# Side-chain swaps in a minibinder for Arabidopsis GNAT10

Our target was the chloroplastic GCN5-related N-acetyltransferase 10 (GNAT10) of Arabidopsis thaliana.

Target sequence: CASTESLTSLTQNNAAEIELKYLVSQHGWDVRRLNRDDEDEIRRVSLVQAEAFHIPLALFDDFFFMFFQAEVLSALLYKLKNSPPDRYACLVAEQTSETETLSSSSVVGVVDVTAQTESSVLRYFPGVEEYLYVSGLAVSKSQRRKKMASTLLKACDVLCYLWGFKLLALRAYEDDAAARNLYSNAGYSVVETDPLWTSTWIGRKRRVLMSKRFS

Starting binder: DPEARELAWEALELMSEGEFEEALEILDEAIKINPENAKAYLRKGMVLALMGRHDEAVRAFERAVEVAPTDPLAKLALEIAKEALE

A model of the two together, with the target as the first chain:
């Protein structure tokens, strides 16, 4: 801290332009921003996203998965192209290398962070004009999932600080106790639960709005 | 129509984030704006299939084929969805 007014503050120095290699390294996981210039990494991220939300079907499952992954890739490319770098980030997790060899093929977890101004959130936080919304938390089934997910969420905290926001928000399904415990342990608190009447649409599950404030 | 294009991208974003219930709401709004939008029906069918709501997925794919009868993707999606239902 003592040297912060030196050269460090003059180089690459808008919070939006800080391109740290790793935002968080803990529990054997490294988290960084997706490299938007690495087409192979973008495709691998779309695969992790698609796998996390895919429910296998018995017959012809490959068709629906390929169709879904193509749509996921299109959405990711659109967000990367059309979002300012200080208002959207795709964060990726990879296993810490003991040999310091890094490969983009090692990405096994992702989360999106997006600046938002939705009144459905802001009405609970007078004086806050915008917040970061955390969404699309997806971890590959092959690893220590709780530690990876908590490290991804810690990276959201770091990005919130770097971008100058005071509020993180997300939604979790009311009946998903594991997700709610994960977010609670990461410092998120329940703000509201969807009213019962919002579940009148077929297939609609109730969600809880959770938030994390920073002073 | 600019409003329809905005809804299409909002639906894709929601789908990529696993927010399937909200994606269906947005896709239904896109269909209200343009009932001839074959892609909206295709996406609706795909989301419904991923959620395990196969009867509804078949109906959405049937609408996609009706709107775009020469679209091989719509025909294949319908065929596959019917097989999953059986």
């Amino acid at each position: 801290c003592a040297s912060t007014e030196s050269l460090t503050s003059l180089t690459q120095n808008n919070a939006a332009e800080i391109e740290l290699k790793y935002l968080v390294s803990q529990h054997g996981w490294d988290v960084r921003r997706l490299n938007r210039d690495d087409e192979d990494e973008i495709r691998r991220v779309s695969l992790v996203q698609a796998e996390a939300f895919h429910i296998p079907l018995a017959l012809f499952d490959d068709f629906f998965f390929m169709f879904f992954q193509a749509e996921v890739l299109s959405a990711l490319l659109y967000k990367l192209k059309n979002s300012p770098p200080d208002r959207y980030a795709c964060l990726v997790a990879e296993q810490t290398s003991e040999t310091e060899t890094l490969s983009s093929s090692s990405v096994v977890g992702v989360v999106d962070v997006t600046a938002q101004t939705e009144s459905s959130v802001l009405r609970y936080f007078p004086g806050v004009e915008e917040y970061l919304y955390v969404s699309g938390l997806a971890v590959s089934k092959s690893q220590r999932r709780k530690k990876m997910a908590s490290t991804l969420l810690k990276a959201c905290d770091v990005l919130c600080y770097l971008w100058g926001f005071k509020l993180l928000a997300l939604r979790a399904y009311e009946d998903d106790a594991a997700a709610r415990n994960l977010y609670s342990n990461a410092g998120y608190s329940v703000v509201e639960t969807d009213p019962l009447w919002t579940s009148t649409w077929i297939g609609r599950k109730r969600r809880v709005l959770m938030s994390k404030r920073f002073s | 129509d600019p409003e329809a294009r905005e809804l299409a991208w909002e639906a894709l974003e929601l789908m990529s984030e696993g927010e399937f219930e909200e994606a269906l709401e947005i896709l239904d709004e896109a269909i209200k704006i343009n009932p001839e939008n074959a892609k909206a029906y295709l996406r609706k069918g795909m989301v419904l299939a991923l959620m395990g709501r196969h009867d509804e997925a078949v109906r959405a794919f049937e609408r996609a084929v009706e709107v775009a009868p020469t679209d091989p993707l719509a025909k294949l999606a319908l065929e596959i969805a019917k097989e999953a239902l059986e």

Every structure and every effect described here came from computation, and none was measured in an experiment.

## 1. S16N and M46L

We began with two swaps in the binder, S16N in helix 1 and M46L in helix 3. The starting design could not be placed reliably on the target, so neither old residue had contacts to speak of.

Predicted binding was improved, and this mutant became the template, the design on which further swaps were made. Leu46 lay against the target's Phe64, Phe67 and Phe68, while Asn16 only grazed its Gln49, Phe53 and Val72. Leucine plausibly suited that aromatic patch, but we could not credit either swap alone.

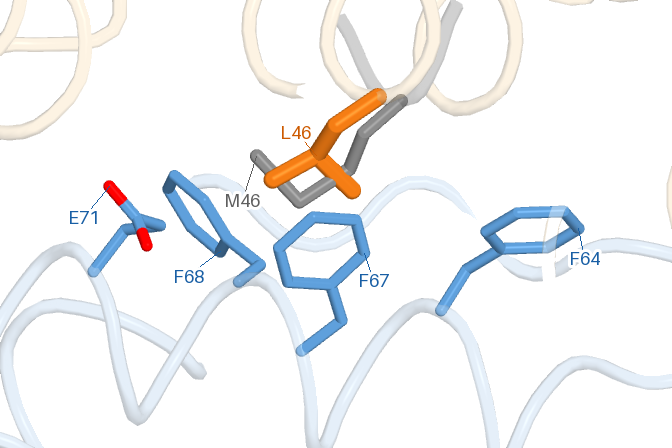
M46L beside target Phe64, Phe67 and Phe68, with the old side chain gray, the new one orange and target residues blue. The close-ups each come from a single predicted structure, whose polar contacts are dashed; only those that persist from model to model count as bonds in the text.

## 2. N16Q

Next, N16Q added one methylene to the asparagine that had been brushing target Gln49, Phe53 and Val72.

The mutant scored above the template and replaced it. Gln16 rested on Val72, and the binder's Phe20 picked up target Phe53 and Ile55. Perhaps the more flexible glutamine accommodated its amide more easily here than asparagine had.

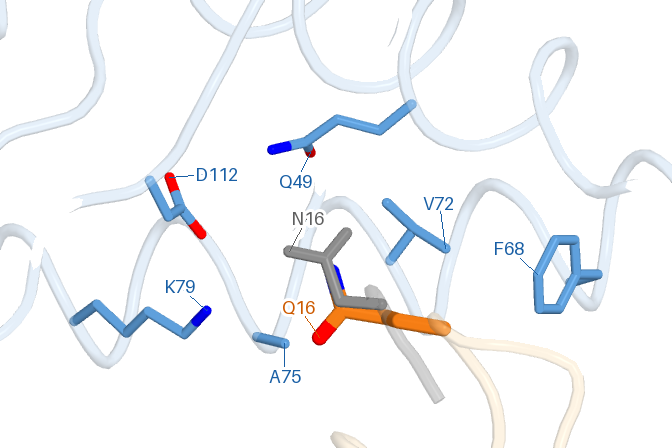
N16Q near target Gln49, Phe68 and Val72.

## 3. Q16K

At the same position, Q16K put a positive charge where glutamine had leaned on target Val72.

The modelled interface improved, so Lys16 was carried forward. It met the target's Gln49, Val72 and Ala75 and formed a salt bridge with its Asp112. Nearby, binder Glu13 paired with target Lys79 and binder Glu17 hydrogen-bonded to target Ser135, although Phe20 gave up its recent gains. Lysine's charge presumably complemented Asp112 better than a neutral amide did.

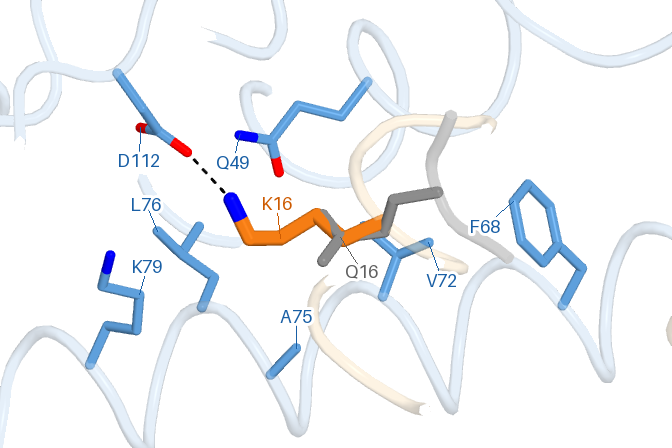
Q16K among target Gln49, Val72, Ala75 and Asp112.

## 4. K16S and K44L

Here K16S removed the lysine that bridged to target Asp112. With it came K44L in helix 3, at a lysine with no consistent partner on the target.

Predicted binding was essentially unchanged, and the template stayed. Ser16 kept only target Val72, and Leu44 found no lasting contact. The salt bridges from binder Glu13 and Glu22 to target Lys79 and Arg204 disappeared, while binder Leu12 gained target Ser74. Apparently the bridge to Asp112 was dispensable, at least in this combination.

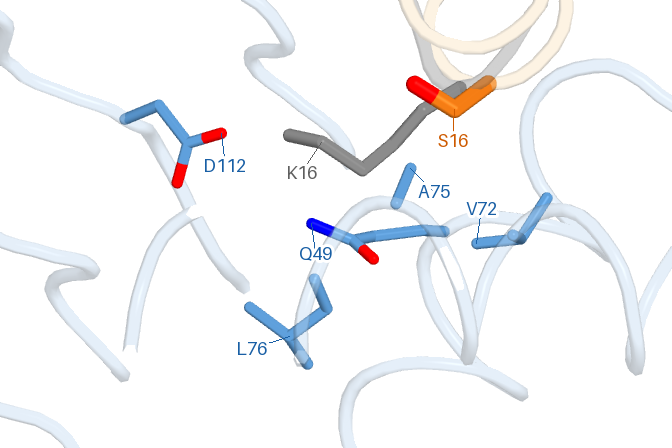
K16S with target Gln49, Val72 and Asp112.

## 5. W9L and L42V

This mutant shrank two hydrophobic side chains. W9L replaced the helix 1 tryptophan lying on target Tyr78, and L42V the helix 3 leucine lying on target Phe67.

It scored below the template and was set aside. Yet Leu9 touched both Ala75 and Tyr78 of the target, and Val42 still reached Phe67. Elsewhere contacts came and went, with binder Leu73 leaving target Phe63. The smaller side chains may have buried less surface, though either could have been responsible.

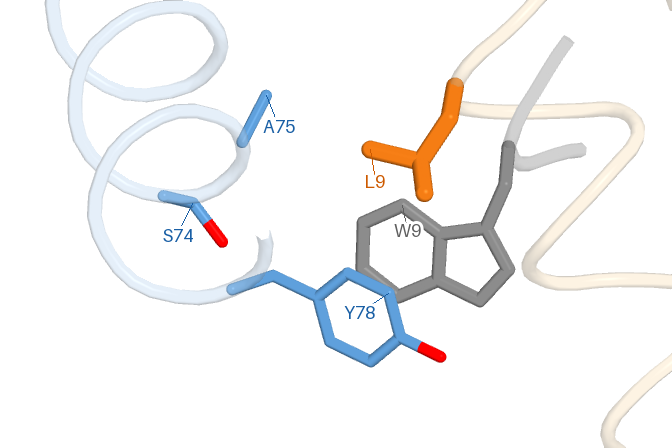
W9L facing target Ser74, Ala75 and Tyr78.

## 6. M15F and K16S

Then two neighbours in helix 1 changed together, as M15F and K16S. Met15 had sat against target Phe68 and Glu71, and Lys16 had reached target Asp112.

The modelled interface deteriorated, so neither swap was kept. Phe15 made only glancing contact with Phe68, Ser16 retained target Val72, and binder Glu19 lost its hydrogen bond to target Tyr173. Since K16S had been tolerated in mutant 4, suspicion fell on the rigid ring, which may have fitted less well than a flexible methionine.

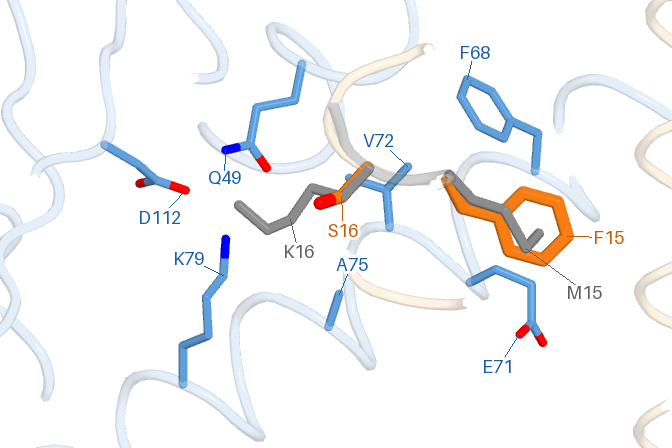
M15F and K16S near target Phe68, Glu71, Val72 and Asp112.

## 7. A8Y and K16S

A8Y enlarged a helix 1 alanine that had no regular contact with the target, while K16S again took away the partner of target Asp112.

Predicted binding was probably reduced, and we stayed with the template. Tyr8 did not engage the target, and Ser16 lay on its Val72. The salt bridges lost in mutant 4 were lost here too, so the contacts did not clearly explain the different outcome.

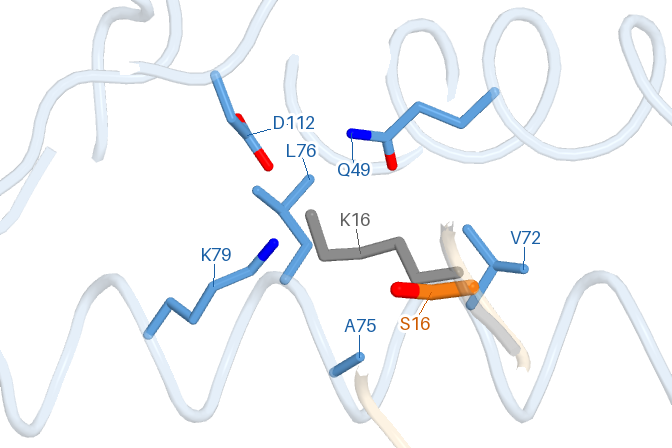
K16S alongside target Val72, Lys79 and Asp112.

## 8. E19H and L50W

E19H changed a loop glutamate that hydrogen-bonded to target Tyr173. L50W changed a helix 3 leucine nestled against target Phe64 and Phe68.

This pair scored far below the template and was dropped. The binder no longer had a dependable position, leaving us no new contacts to inspect. Tryptophan may have overcrowded the phenylalanine patch, histidine may have removed a useful polar anchor, or both.

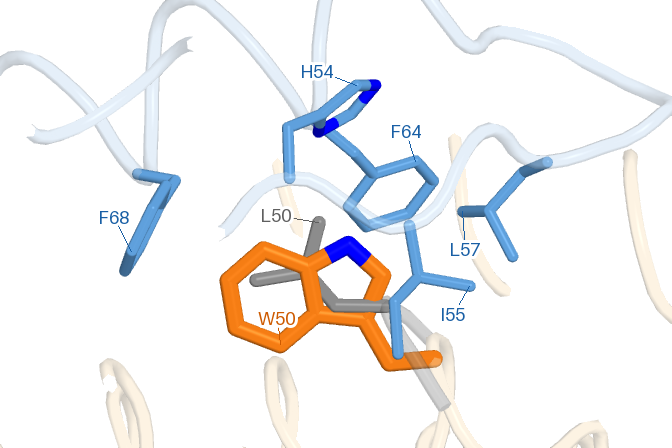
L50W with target Leu57, Phe64 and Phe68.

## 9. K16S and E25W

Both residues swapped here held salt bridges. K16S removed the one to target Asp112, and E25W, in helix 2, the one to target Arg204.

The combination was expected to enhance affinity, and it became the new template. Ser16 sat on target Val72, but Trp25 had no persistent contact at all. Binder Trp9 gained target Ala75, and binder Leu12 gained target Ser74. Helix 1 may have settled more snugly, but the contacts offered no convincing explanation.

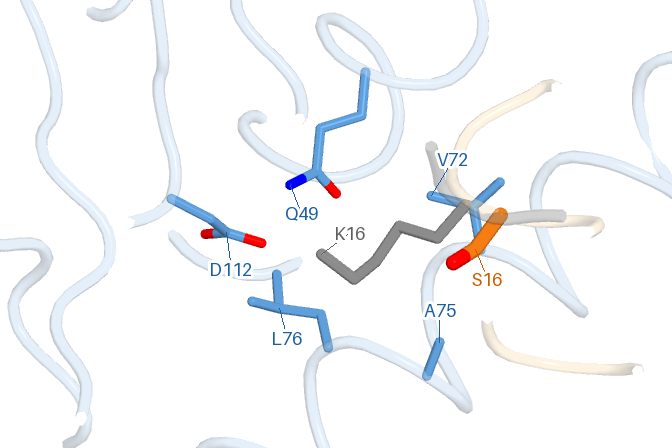
K16S near target Gln49, Val72, Ala75 and Asp112.

## 10. W25E and I80F

On that template, W25E turned the unengaged tryptophan back into glutamate. I80F, in helix 5, replaced an isoleucine touching target Phe63 and Phe64.

The mutant scored about level with the template, which was retained. Glu25 recovered its bridge to target Arg204 and Phe80 added target Phe60, but binder Leu46 lost Phe64, and binder Glu17 came close to the similarly charged target Asp112. Gains and losses may simply have cancelled.

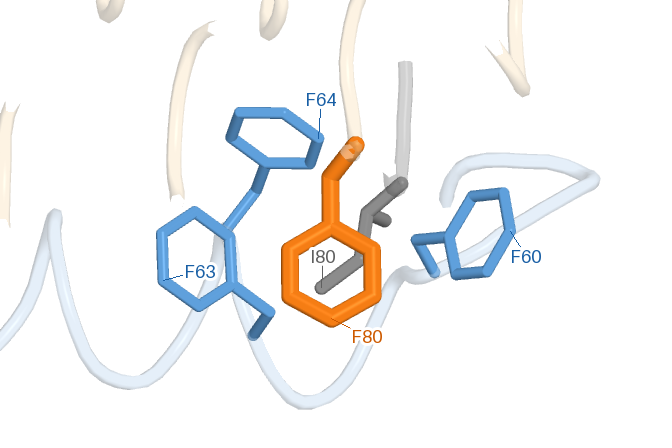
I80F against target Phe60, Phe63 and Phe64.

## 11. W9M and L42V

W9M replaced the tryptophan that by now spanned target Ala75, Tyr78 and Lys79. L42V shortened a leucine that only skimmed target Phe67.

Predicted binding was greatly reduced, and the mutant was discarded. Val42 did meet Phe67, but Met9 had no stable contact, and binder Leu12 came away from target Glu71, Ser74 and Ala75. Together with mutant 5, this suggested that the broad indole ring helped seat helix 1. Both mutants also carried L42V, however, so its share remained unknown.

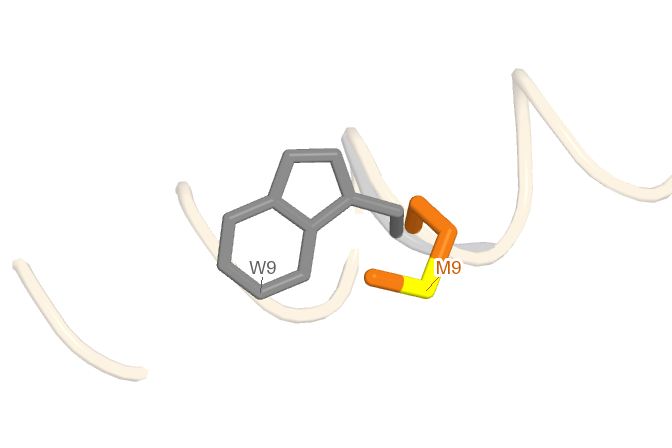
W9M with the old binder laid onto the new pose and no target residue near enough to draw.

## 12. L12N and A77Y

L12N put a polar amide where leucine had covered target Glu71, Ser74 and Ala75. A77Y put a large ring in helix 5, where alanine had met target Phe63.

The modelled interface deteriorated sharply, and the template stood. No trustworthy binding arrangement remained. Lost hydrophobic packing at position 12 and crowding at position 77 were both reasonable explanations, and we could not separate them.

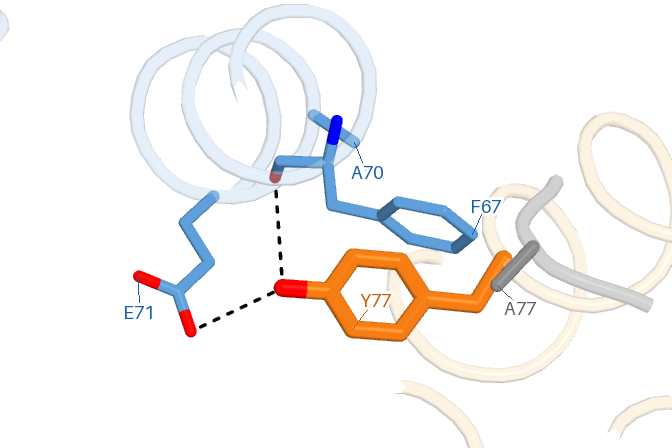
A77Y near target Phe67, Ala70 and Glu71, with the old binder laid onto the new pose.

## 13. E21W and W25E

Together, E21W and W25E moved the tryptophan one turn along helix 2. Glu21 had made only faint contact with target Gly203 and Arg204, and Trp25 none that lasted.

Predicted binding was improved, and both swaps entered the template. Trp21 lay against the target's Tyr173, Trp201, Gly203 and Arg204, while Glu25 again paired with Arg204. Binder Glu17 also gained a salt bridge to target Lys79. The arrangement plausibly offered this part of the target both an aromatic face and a complementary charge, though neither swap was tested alone.

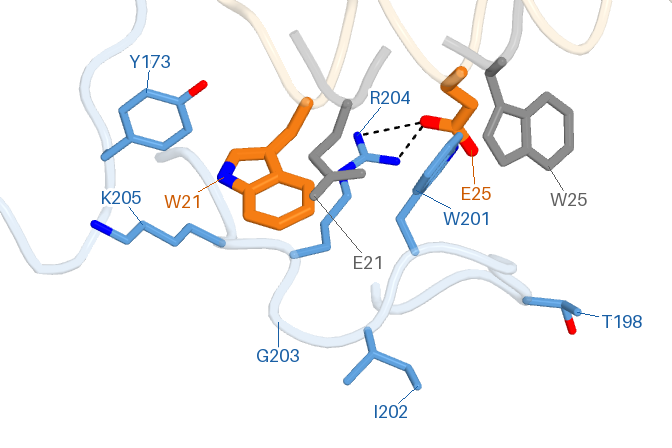
E21W and W25E beside target Tyr173, Trp201, Gly203 and Arg204.

## 14. E13L and W21E

E13L replaced a helix 1 glutamate that just brushed target Lys79. W21E withdrew the ring from target Tyr173, Trp201, Gly203 and Arg204.

The result scored slightly below the template and was not adopted. Leu13 spread over target Ala75, Tyr78 and Lys79, but binder Trp9 lost Ala75 and Lys79, and Glu21 kept only Arg204. The leucine's new packing may have partly offset the missing ring.

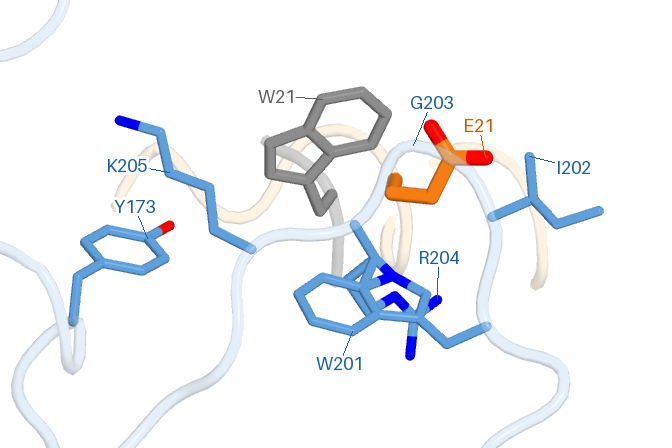
W21E with target Tyr173, Trp201 and Arg204.

## 15. S16L and W21E

S16L enlarged the serine resting on target Val72, and W21E again removed the tryptophan from target Tyr173 and the loop around Trp201.

These swaps were expected to reduce affinity substantially, so the template was kept. The binder shifted on the target. Leu16 touched target Phe68 and Val72, Glu21 had no regular partner, and binder Trp9 and Leu12 lost some of their contacts. Because W21E had accompanied only a slight decline in mutant 14, we might infer that the branched leucine pushed helix 1 out of place.

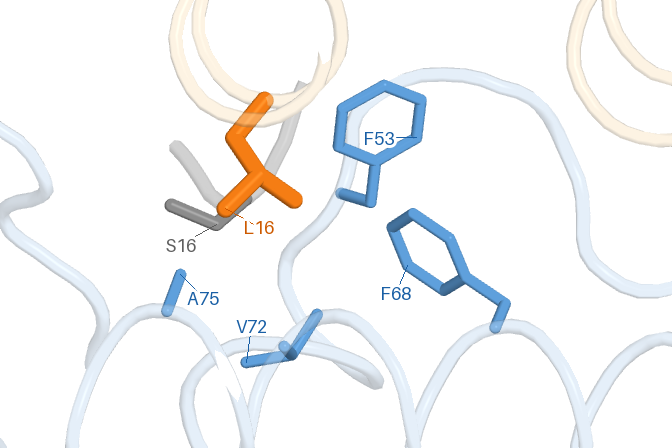
S16L among target Phe53, Phe68, Val72 and Ala75.

## 16. W21E and L76Y

Here W21E, taking the ring off the same target loop, was paired with L76Y, at a helix 5 leucine lying on target Phe63.

Predicted binding was reduced, and neither swap was retained. Tyr76 still met Phe63, while Glu21 touched target Arg204 and Lys205 and hydrogen-bonded to the latter's backbone. Binder Glu22, however, lost its links to target Tyr173 and Arg204. Its bond to Tyr173 had also gone in mutant 14, hinting that Trp21 helped position its neighbour.

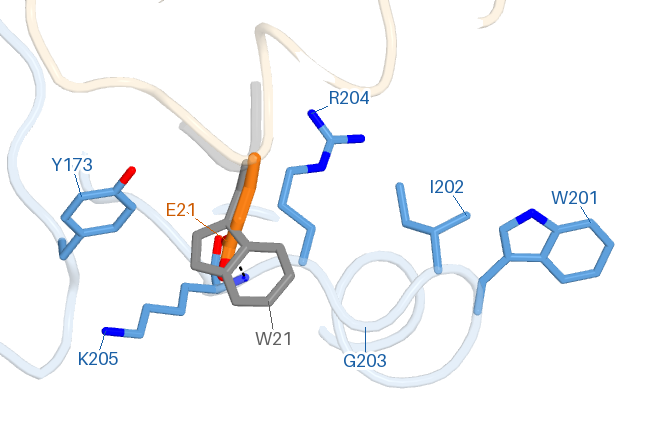
W21E near target Tyr173, Trp201, Arg204 and Lys205.

## What the predictions favored

The best design overall was mutant 13: DPEARELAWEALELMSEGEFWEALEILDEAIKINPENAKAYLRKGLVLALMGRHDEAVRAFERAVEVAPTDPLAKLALEIAKEALE

It scored far above the start and had a confidently modelled interface. Yet it differed only by E21W and M46L, since positions 16 and 25 had returned to their original residues.

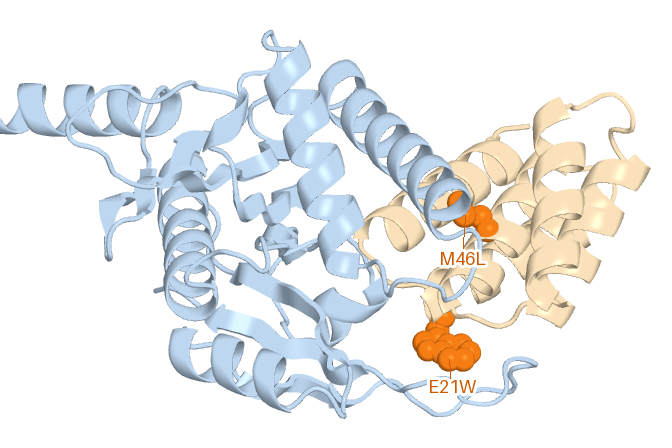
The whole final complex, with the target pale blue, the binder pale orange and the side chains changed by E21W and M46L as orange spheres.

So what did this target want? First, the predictions favored aliphatic side chains against its phenylalanines at 60, 63, 64, 67 and 68. The binder's Leu46 and Leu50 served that patch from helix 3, and Leu73, Leu76, Ala77 and Ile80 from helix 5.

Second, along the target helix from Glu71 to Lys79, they favored a binder with a broad ring at 9, leucine at 12 and flexible methionine at 15. Position 16 accepted either a small serine or a lysine that reached target Asp112.

Third, around target Tyr173, Trp201, Arg204 and Arg207, they favored binder Trp21 flanked by glutamates at 19, 22 and 25, which supplied salt bridges and hydrogen bonds.

The things to avoid all came from paired swaps, so each was tentative. Predicted binding fell in mutants with bulky rings at binder positions 15, 50, 76 or 77, smaller residues at 9 and 42, asparagine at 12, leucine at 16, histidine at 19, or glutamate in place of Trp21.